User: The target is the biotin/lipoyl-binding carrier protein from Actinomycetes.

Target sequence: MAARERVSHRYAAKRNPTSKETGMSDEIRAEMVANVWKITTEVGAEVSEGDTLVILESMKMEIPVVAESEGTVSRIAVNEGDVVQEGDLIAVIG

Starting minibinder: PSPAEMLERIAAAPFEEARSGYRWLKRLARRLARRGEMSEREAREFRELVREALDELEEAERQ

Co-folded model of the target and the binder:
């Protein structure tokens, strides 16, 4: 009875079924109309949750845009002086 | 700025900015509560205040 030999041969590769944590990049988007007052980070910078990436100005107040997770800044999609709309991409972490 | 200061600044803004600002504050309260930086009770009470302010803002616009 050689059933054991055949079983091992059918299992070539494990599927990658546990990749629910896929897309570990984090896109940071504007939550309101605002001016980009200052960019306080740069591509390649290491950041932690709560680190300020960009400071926006709206409603006569400074609104810090902060990282929501640990990672490396891979993209900054805005420039100082830009006006952003709700939903516009500001930065990517990871 | 403190949540109370944020409310004051938003209340003084033109309609479209104020509306967006109130929506942002509700999201902020949820995030702070999720991270344990604001209690669930505080966040709920704050979101209720923001909701009432937003309703009042929109009512005034309809005239």
């Amino acid at each position: 009875m050689a059933a054991r030999e055949r079983v091992s041969h059918r299992y070539a590769a494990k599927r990658n079924p546990t990749s629910k944590e896929t897309g570990m990049s984090d896109e940071i988007r504007a939550e309101m109309v605002a001016n980009v007052w200052k960019i306080t980070t740069e591509v390649g910078a290491e950041v932690s949750e709560g680190d300020t990436l960009v400071i926006l100005e709206s409603m006569k107040m400074e609104i810090p845009v902060v990282a929501e997770s640990e990672g490396t800044v891979s993209r900054i999609a805005v420039n100082e002086g830009d006006v952003v709309q709700e939903g516009d991409l500001i930065a990517v972490i990871g | 700025p403190s949540p109370a200061e944020m409310l004051e600044r938003i209340a003084a803004a033109p309609f479209e900015e104020a509306r967006s600002g109130y929506r942002w504050l509700k999201r902020l309260a949820r995030r702070l509560a999720r991270r344990g930086e604001m209690s669930e009770r505080e966040a709920r009470e704050f979101r209720e205040l923001v909701r009432e302010a937003l309703d009042e803002l929109e009512e005034a616009e309809r005239q």

Advisor: All structures and binding outcomes discussed here are computed predictions, not experimental measurements.

User: What does W24→R do in the binder's second helix?

Advisor: Predicted affinity decreases. W24 lies against target E31, M32 and I63, whereas the arginine mutant cannot be placed reliably. Arginine could in principle pair with the glutamate, but it probably makes a poor substitute for a broad ring against methionine and isoleucine. The starting design remains the parent sequence.

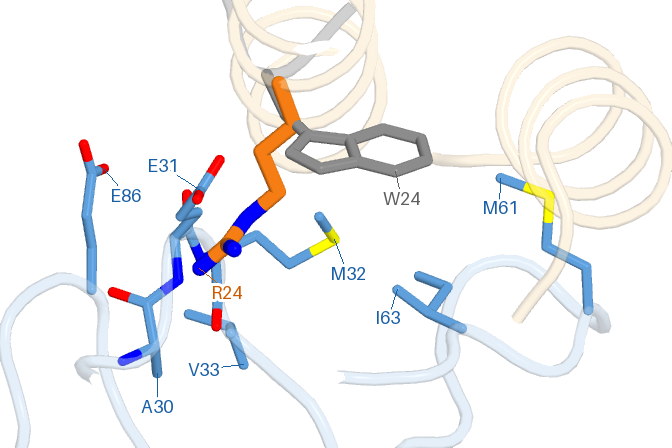
W24→R overlaid on the parent's pose, with the old side chain gray, the new one orange and target residues, including E31, M32 and I63, blue. Here and below, any dashes link polar atoms that lie close in one sampled model; the text counts only contacts that most of the models share.

User: What about P3→V/L28→Q, in the first and second helices?

Advisor: This mutant comes out ahead in the prediction and becomes the parent sequence. Neither position holds a steady target contact before or after, so the effect seems indirect and cannot be assigned to either mutation. Binder P1 now meets target M61 and I63, and binder M6 reaches target M32, while binder I10 loses its packing against target M59 and M61.

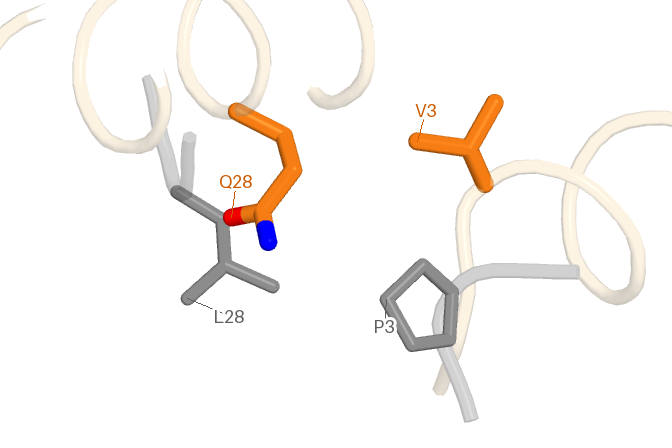
P3→V/L28→Q, with no target residue close enough to show.

User: How does I10→F fare in the first helix?

Advisor: It is computed to be unfavorable. I10 only grazes target M59 in the parent sequence, and phenylalanine leaves the binder without a dependable pose. That faint original contact does not explain the loss.

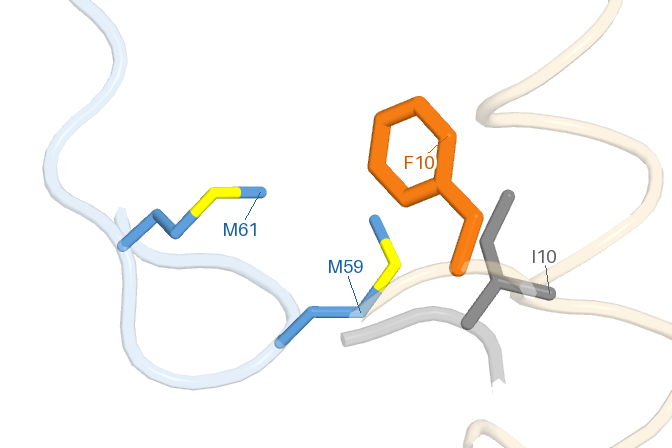
I10→F beside target M59 and M61.

User: And I10→W?

Advisor: Predicted affinity increases greatly, and this mutant is the new parent sequence. Where isoleucine brushed target M59, tryptophan rests against M32, S58, M59, M61 and I63 and hydrogen-bonds to S58. Its indole plausibly suits this patch by offering flexible methionines a wide surface while supplying a ring NH, which phenylalanine lacks.

Binder E17 also gains a hydrogen bond to target S58, and binder R31 a salt bridge to target E68. Binder P1, M6 and R9 give up packing against target I63, M32 and M59, respectively.

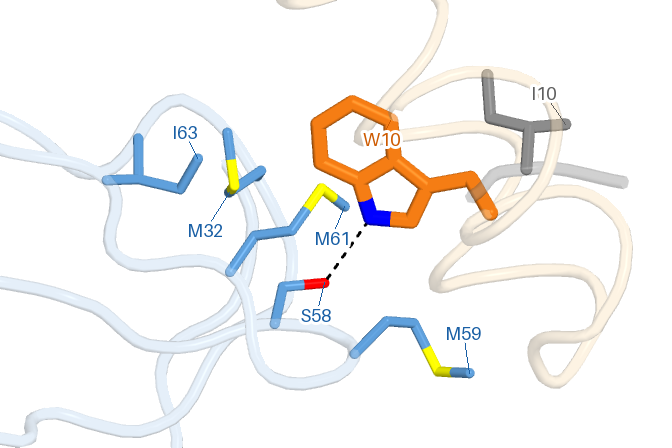
I10→W among target M32, S58, M59, M61 and I63.

User: What happens with E17→L in the second helix?

Advisor: It is predicted to impair binding. E17 touches target V33 and M59 and hydrogen-bonds to S58 and the M59 backbone. Leucine keeps only the M59 packing, and binder R27 loses its salt bridge to target E86. The position appears to need hydrogen-bond acceptors despite its nonpolar neighbors.

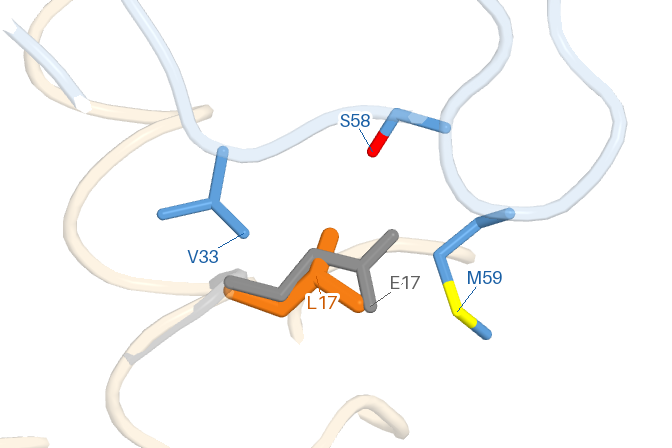
E17→L with target V33, S58 and M59.

User: What does W10→K do?

Advisor: It brings a large predicted loss. Tryptophan's fit against the target's methionines and S58 gives way to an uncertain placement. A narrow, charged lysine probably cannot cover this mostly nonpolar surface.

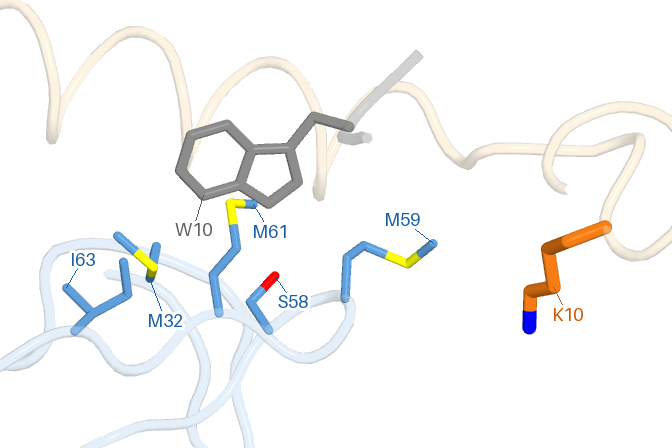
W10→K overlaid on the parent's pose, with target M32, S58, M59, M61 and I63.

User: How about A13→M, in the loop between the first two helices?

Advisor: Predicted affinity decreases sharply. Alanine's methyl group sits against target M59, and no convincing complex emerges with methionine. The longer side chain may not have room.

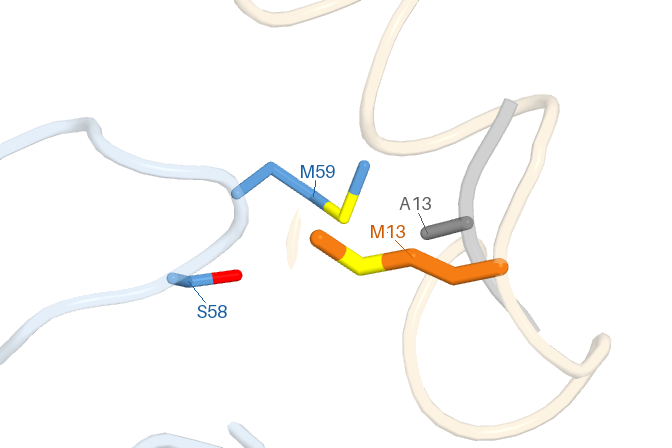
A13→M superimposed on the parent's pose near target S58 and M59.

User: And A13→V?

Advisor: This too is computed to be strongly unfavorable. Alanine's contact with target M59 is again replaced by an unresolved pose. Since both a long side chain and a short branched one fall behind, the likely requirement is small size.

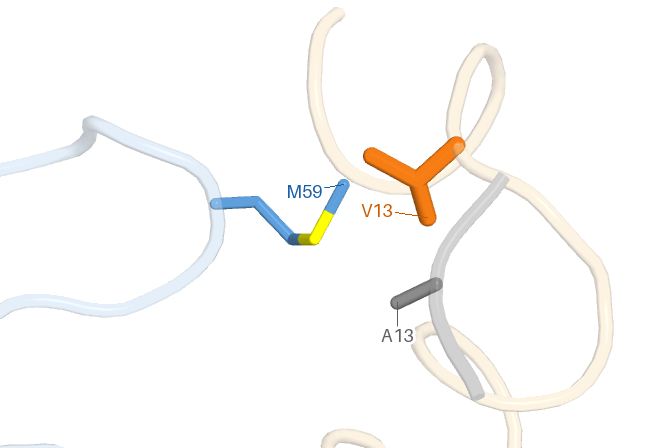
A13→V superimposed on the parent's pose beside target M59.

User: What is the effect of W10→S?

Advisor: The mutant comes out behind in the prediction. Serine merely skims target M59, losing tryptophan's broad packing and its bond to S58. The binder shifts: its P1, E5 and M6 pick up target I63, M61 and M32, respectively, but its E17, S20 and W24 each lose a contact. A small hydroxyl apparently cannot stand in for the indole.

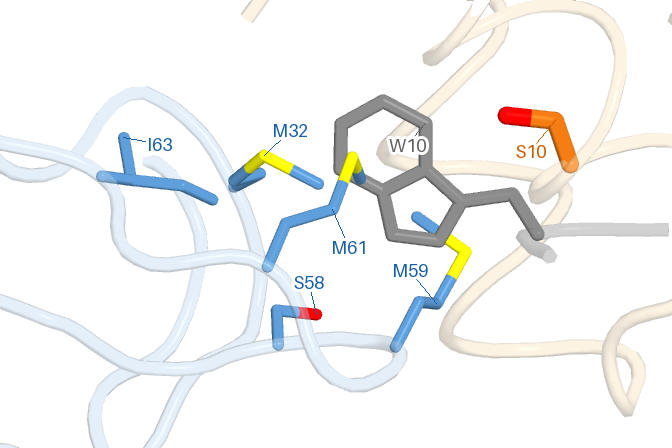
W10→S with target M32, S58, M59, M61 and I63.

User: What about R31→H, further along the binder's second helix?

Advisor: It is predicted to impair binding severely. Binder R31 forms salt bridges with target E31 and E68, while histidine makes no lasting contact. Shorter and mostly uncharged, it probably lacks both the reach and the attraction for these carboxylates.

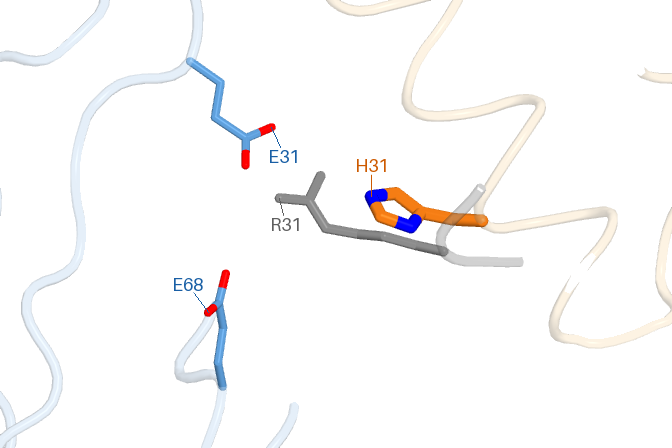
Binder R31→H with target E31 and E68.

User: How does R9→Y/R27→S fare?

Advisor: The result is a large predicted loss. In the parent sequence, R9 on the first helix lies along target M61, and R27 on the second pairs with target E86. The mutant has no trustworthy pose. Serine cannot form that salt bridge, but either mutation, or both, could be responsible.

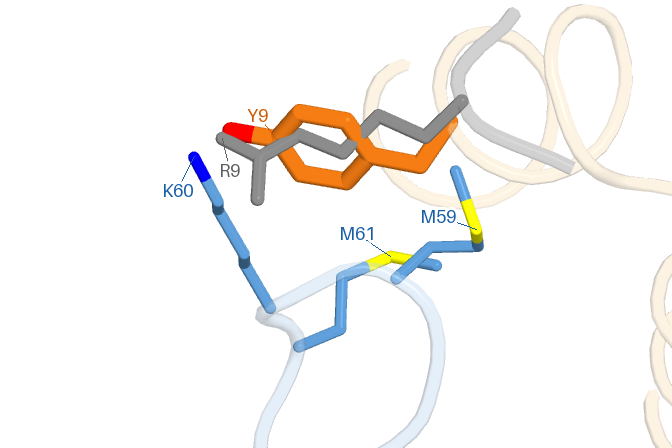
R9→Y overlaid on the parent's pose near target M59, K60 and M61.

User: What does S20→G do in the second helix?

Advisor: Predicted affinity decreases steeply. S20 nestles against target M32, V33 and E86 and hydrogen-bonds to the V33 backbone. Glycine hardly reaches target E31 and M32, the pose moves, and binder E17 loses target V33. The serine hydroxyl seems to help position the helix, which glycine may also make less stable.

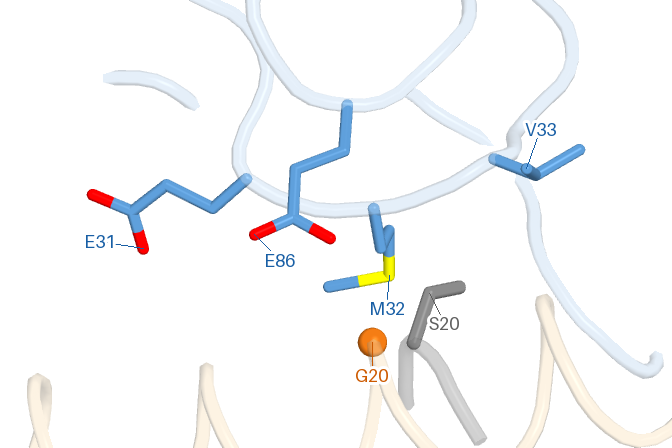
S20→G with target E31, M32, V33 and E86.

User: And A60→L, in the binder's third helix?

Advisor: Predicted affinity is essentially unchanged. Neither residue makes a persistent target contact, so the added nonpolar surface seems to have nothing to engage. The parent sequence keeps alanine.

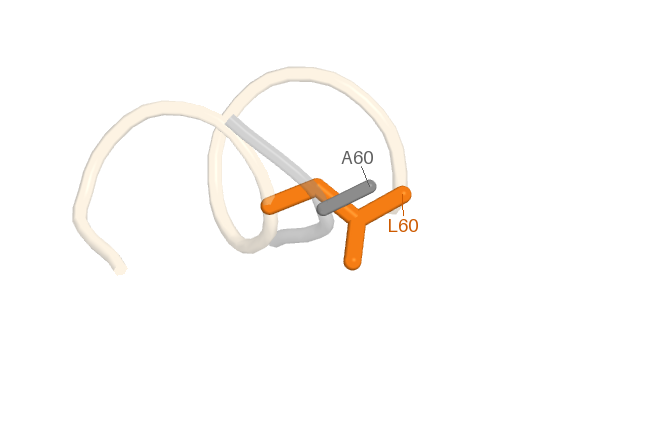
A60→L, with no target residue near enough to draw.

User: What happens with R9→F?

Advisor: It comes out far behind in the prediction. R9 lies against target M61, and with phenylalanine the binding arrangement becomes uncertain. Binder R27 is intact here, so replacing R9 alone is enough for a loss. A flexible, polar-tipped chain may fit better than a rigid ring.

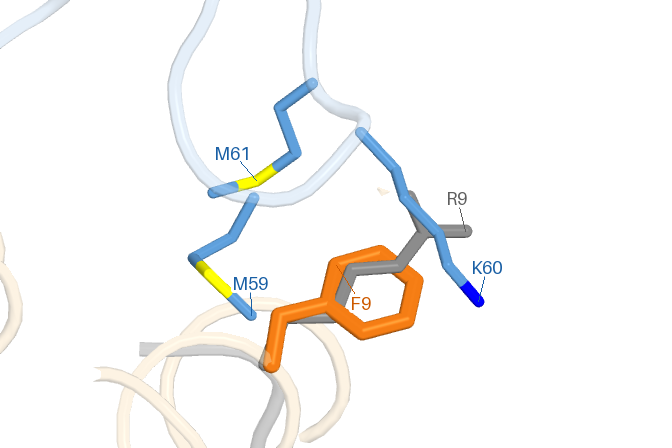
R9→F beside target M59, K60 and M61.

User: How about A29→L in the second helix?

Advisor: This is a predicted gain, and the mutant becomes the parent sequence. Neither alanine nor leucine steadily touches the target, and binder R31 loses its salt bridge to target E68, so the contacts do not explain the improvement. Leucine might support the binder's own fold, but that is conjecture.

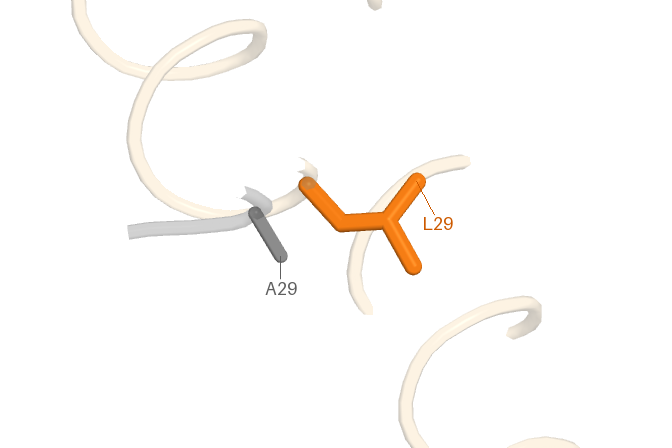
A29→L, with no target residue within drawing range.

User: What does W10→L do?

Advisor: It is computed to be highly unfavorable. W10 spans target M32, S58, M59, M61 and I63, but leucine yields no reliable placement. Being nonpolar seems insufficient without the indole's breadth and hydrogen-bond donor.

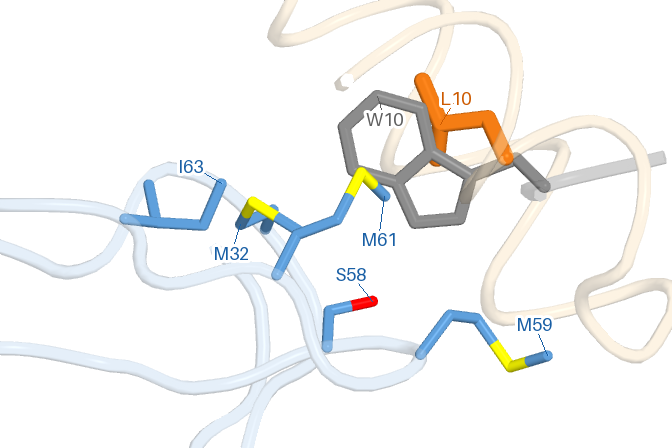
W10→L overlaid on the parent's pose, with target M32, S58, M59, M61 and I63.

User: And W24→M?

Advisor: Predicted affinity decreases greatly. Tryptophan covers target E31, M32 and I63, whereas the methionine mutant finds no well-defined pose. As both charged arginine and neutral methionine lose here, the large flat ring is probably what matters.

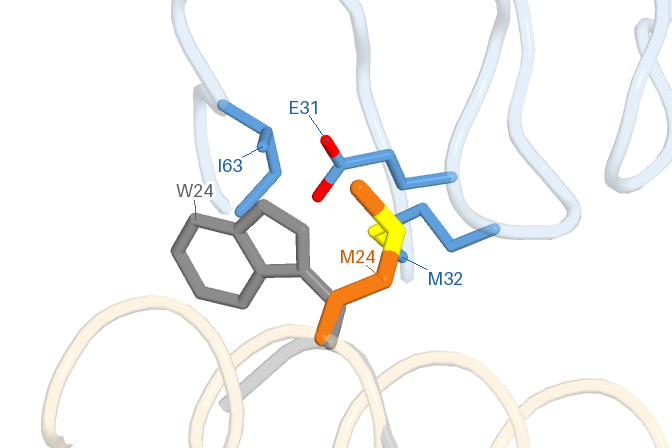
W24→M superimposed on the parent's pose, with target E31, M32 and I63.

User: What about W10→I/W24→H?

Advisor: The pair is predicted to impair binding substantially. Isoleucine retains only target M59 from W10's contacts. Histidine still meets target E31 and M32 and adds a hydrogen bond to E31, but misses I63. Binder R9 and E17 lose hydrogen bonds to the target's M59 backbone and S58, respectively.

New salt bridges from binder R31 and R34 to target E68 and E49 do not compensate. Reduced nonpolar coverage is a likely cause, though each mutation's share is unknown.

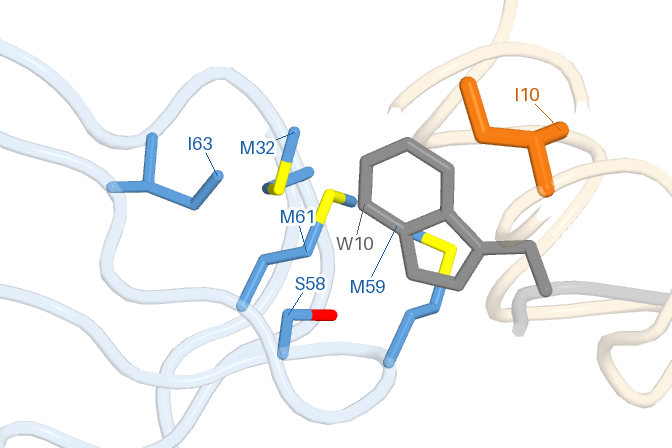
W10→I with target M32, S58, M59, M61 and I63.

User: What is the effect of R23→N in the second helix?

Advisor: It comes out about level in the prediction, and the parent sequence keeps R23. Arginine forms a salt bridge with target E86, while asparagine has no stable contact. That bridge may be dispensable because binder R27 also pairs with E86.

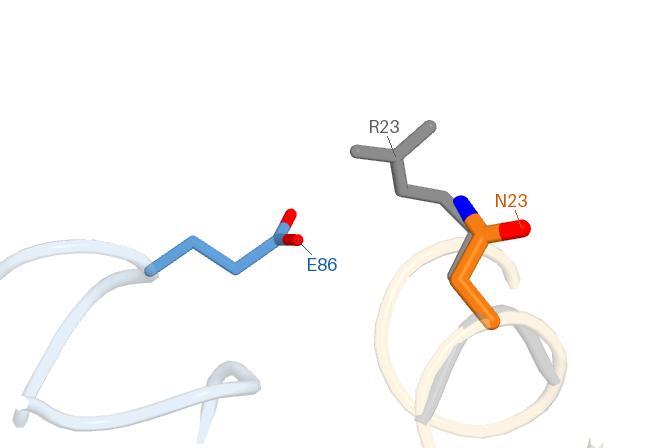
R23→N beside target E86.

User: Which design is best overall?

Advisor: The best carries P3→V/I10→W/L28→Q/A29→L. It comes out far ahead of the start in the prediction, with a confidently modelled interface, and I10→W is the largest step.

Final sequence: PSVAEMLERWAAAPFEEARSGYRWLKRQLRRLARRGEMSEREAREFRELVREALDELEEAERQ

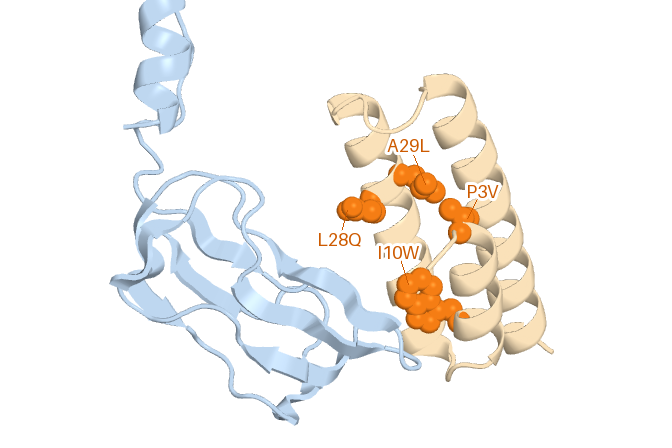
The final complex, with the target pale blue, the binder pale orange and side chains that differ from the start as orange spheres.

User: What does this target want from a binder?

Advisor: The predictions favor two tryptophans over the target's methionine-rich surface. Binder W10 covers target M32, M59, M61 and I63 and hydrogen-bonds to S58, while binder W24 covers target E31, M32 and I63. No alternative tried at either position matches them. Nearby, the preference is for a small alanine at binder position 13 against target M59, and arginine at position 9 along target M61, where in the final design it also bonds to the M59 backbone.

Around this core, the predictions favor specific polar partners: binder E17 for target S58, binder S20 for the target's V33 backbone, and binder R31 for target E31. Binder R27 bridges target E31 and E86, although no mutant isolates its contribution. Binder positions 23 and 60 tolerate the substitutions tried, and mutations away from the interface can help.

For predicted affinity, avoid replacing either tryptophan, enlarging A13, putting an aromatic ring at binder position 9, stripping the hydrogen-bonding groups from E17 or S20, or giving up the long, positive side chain of R31.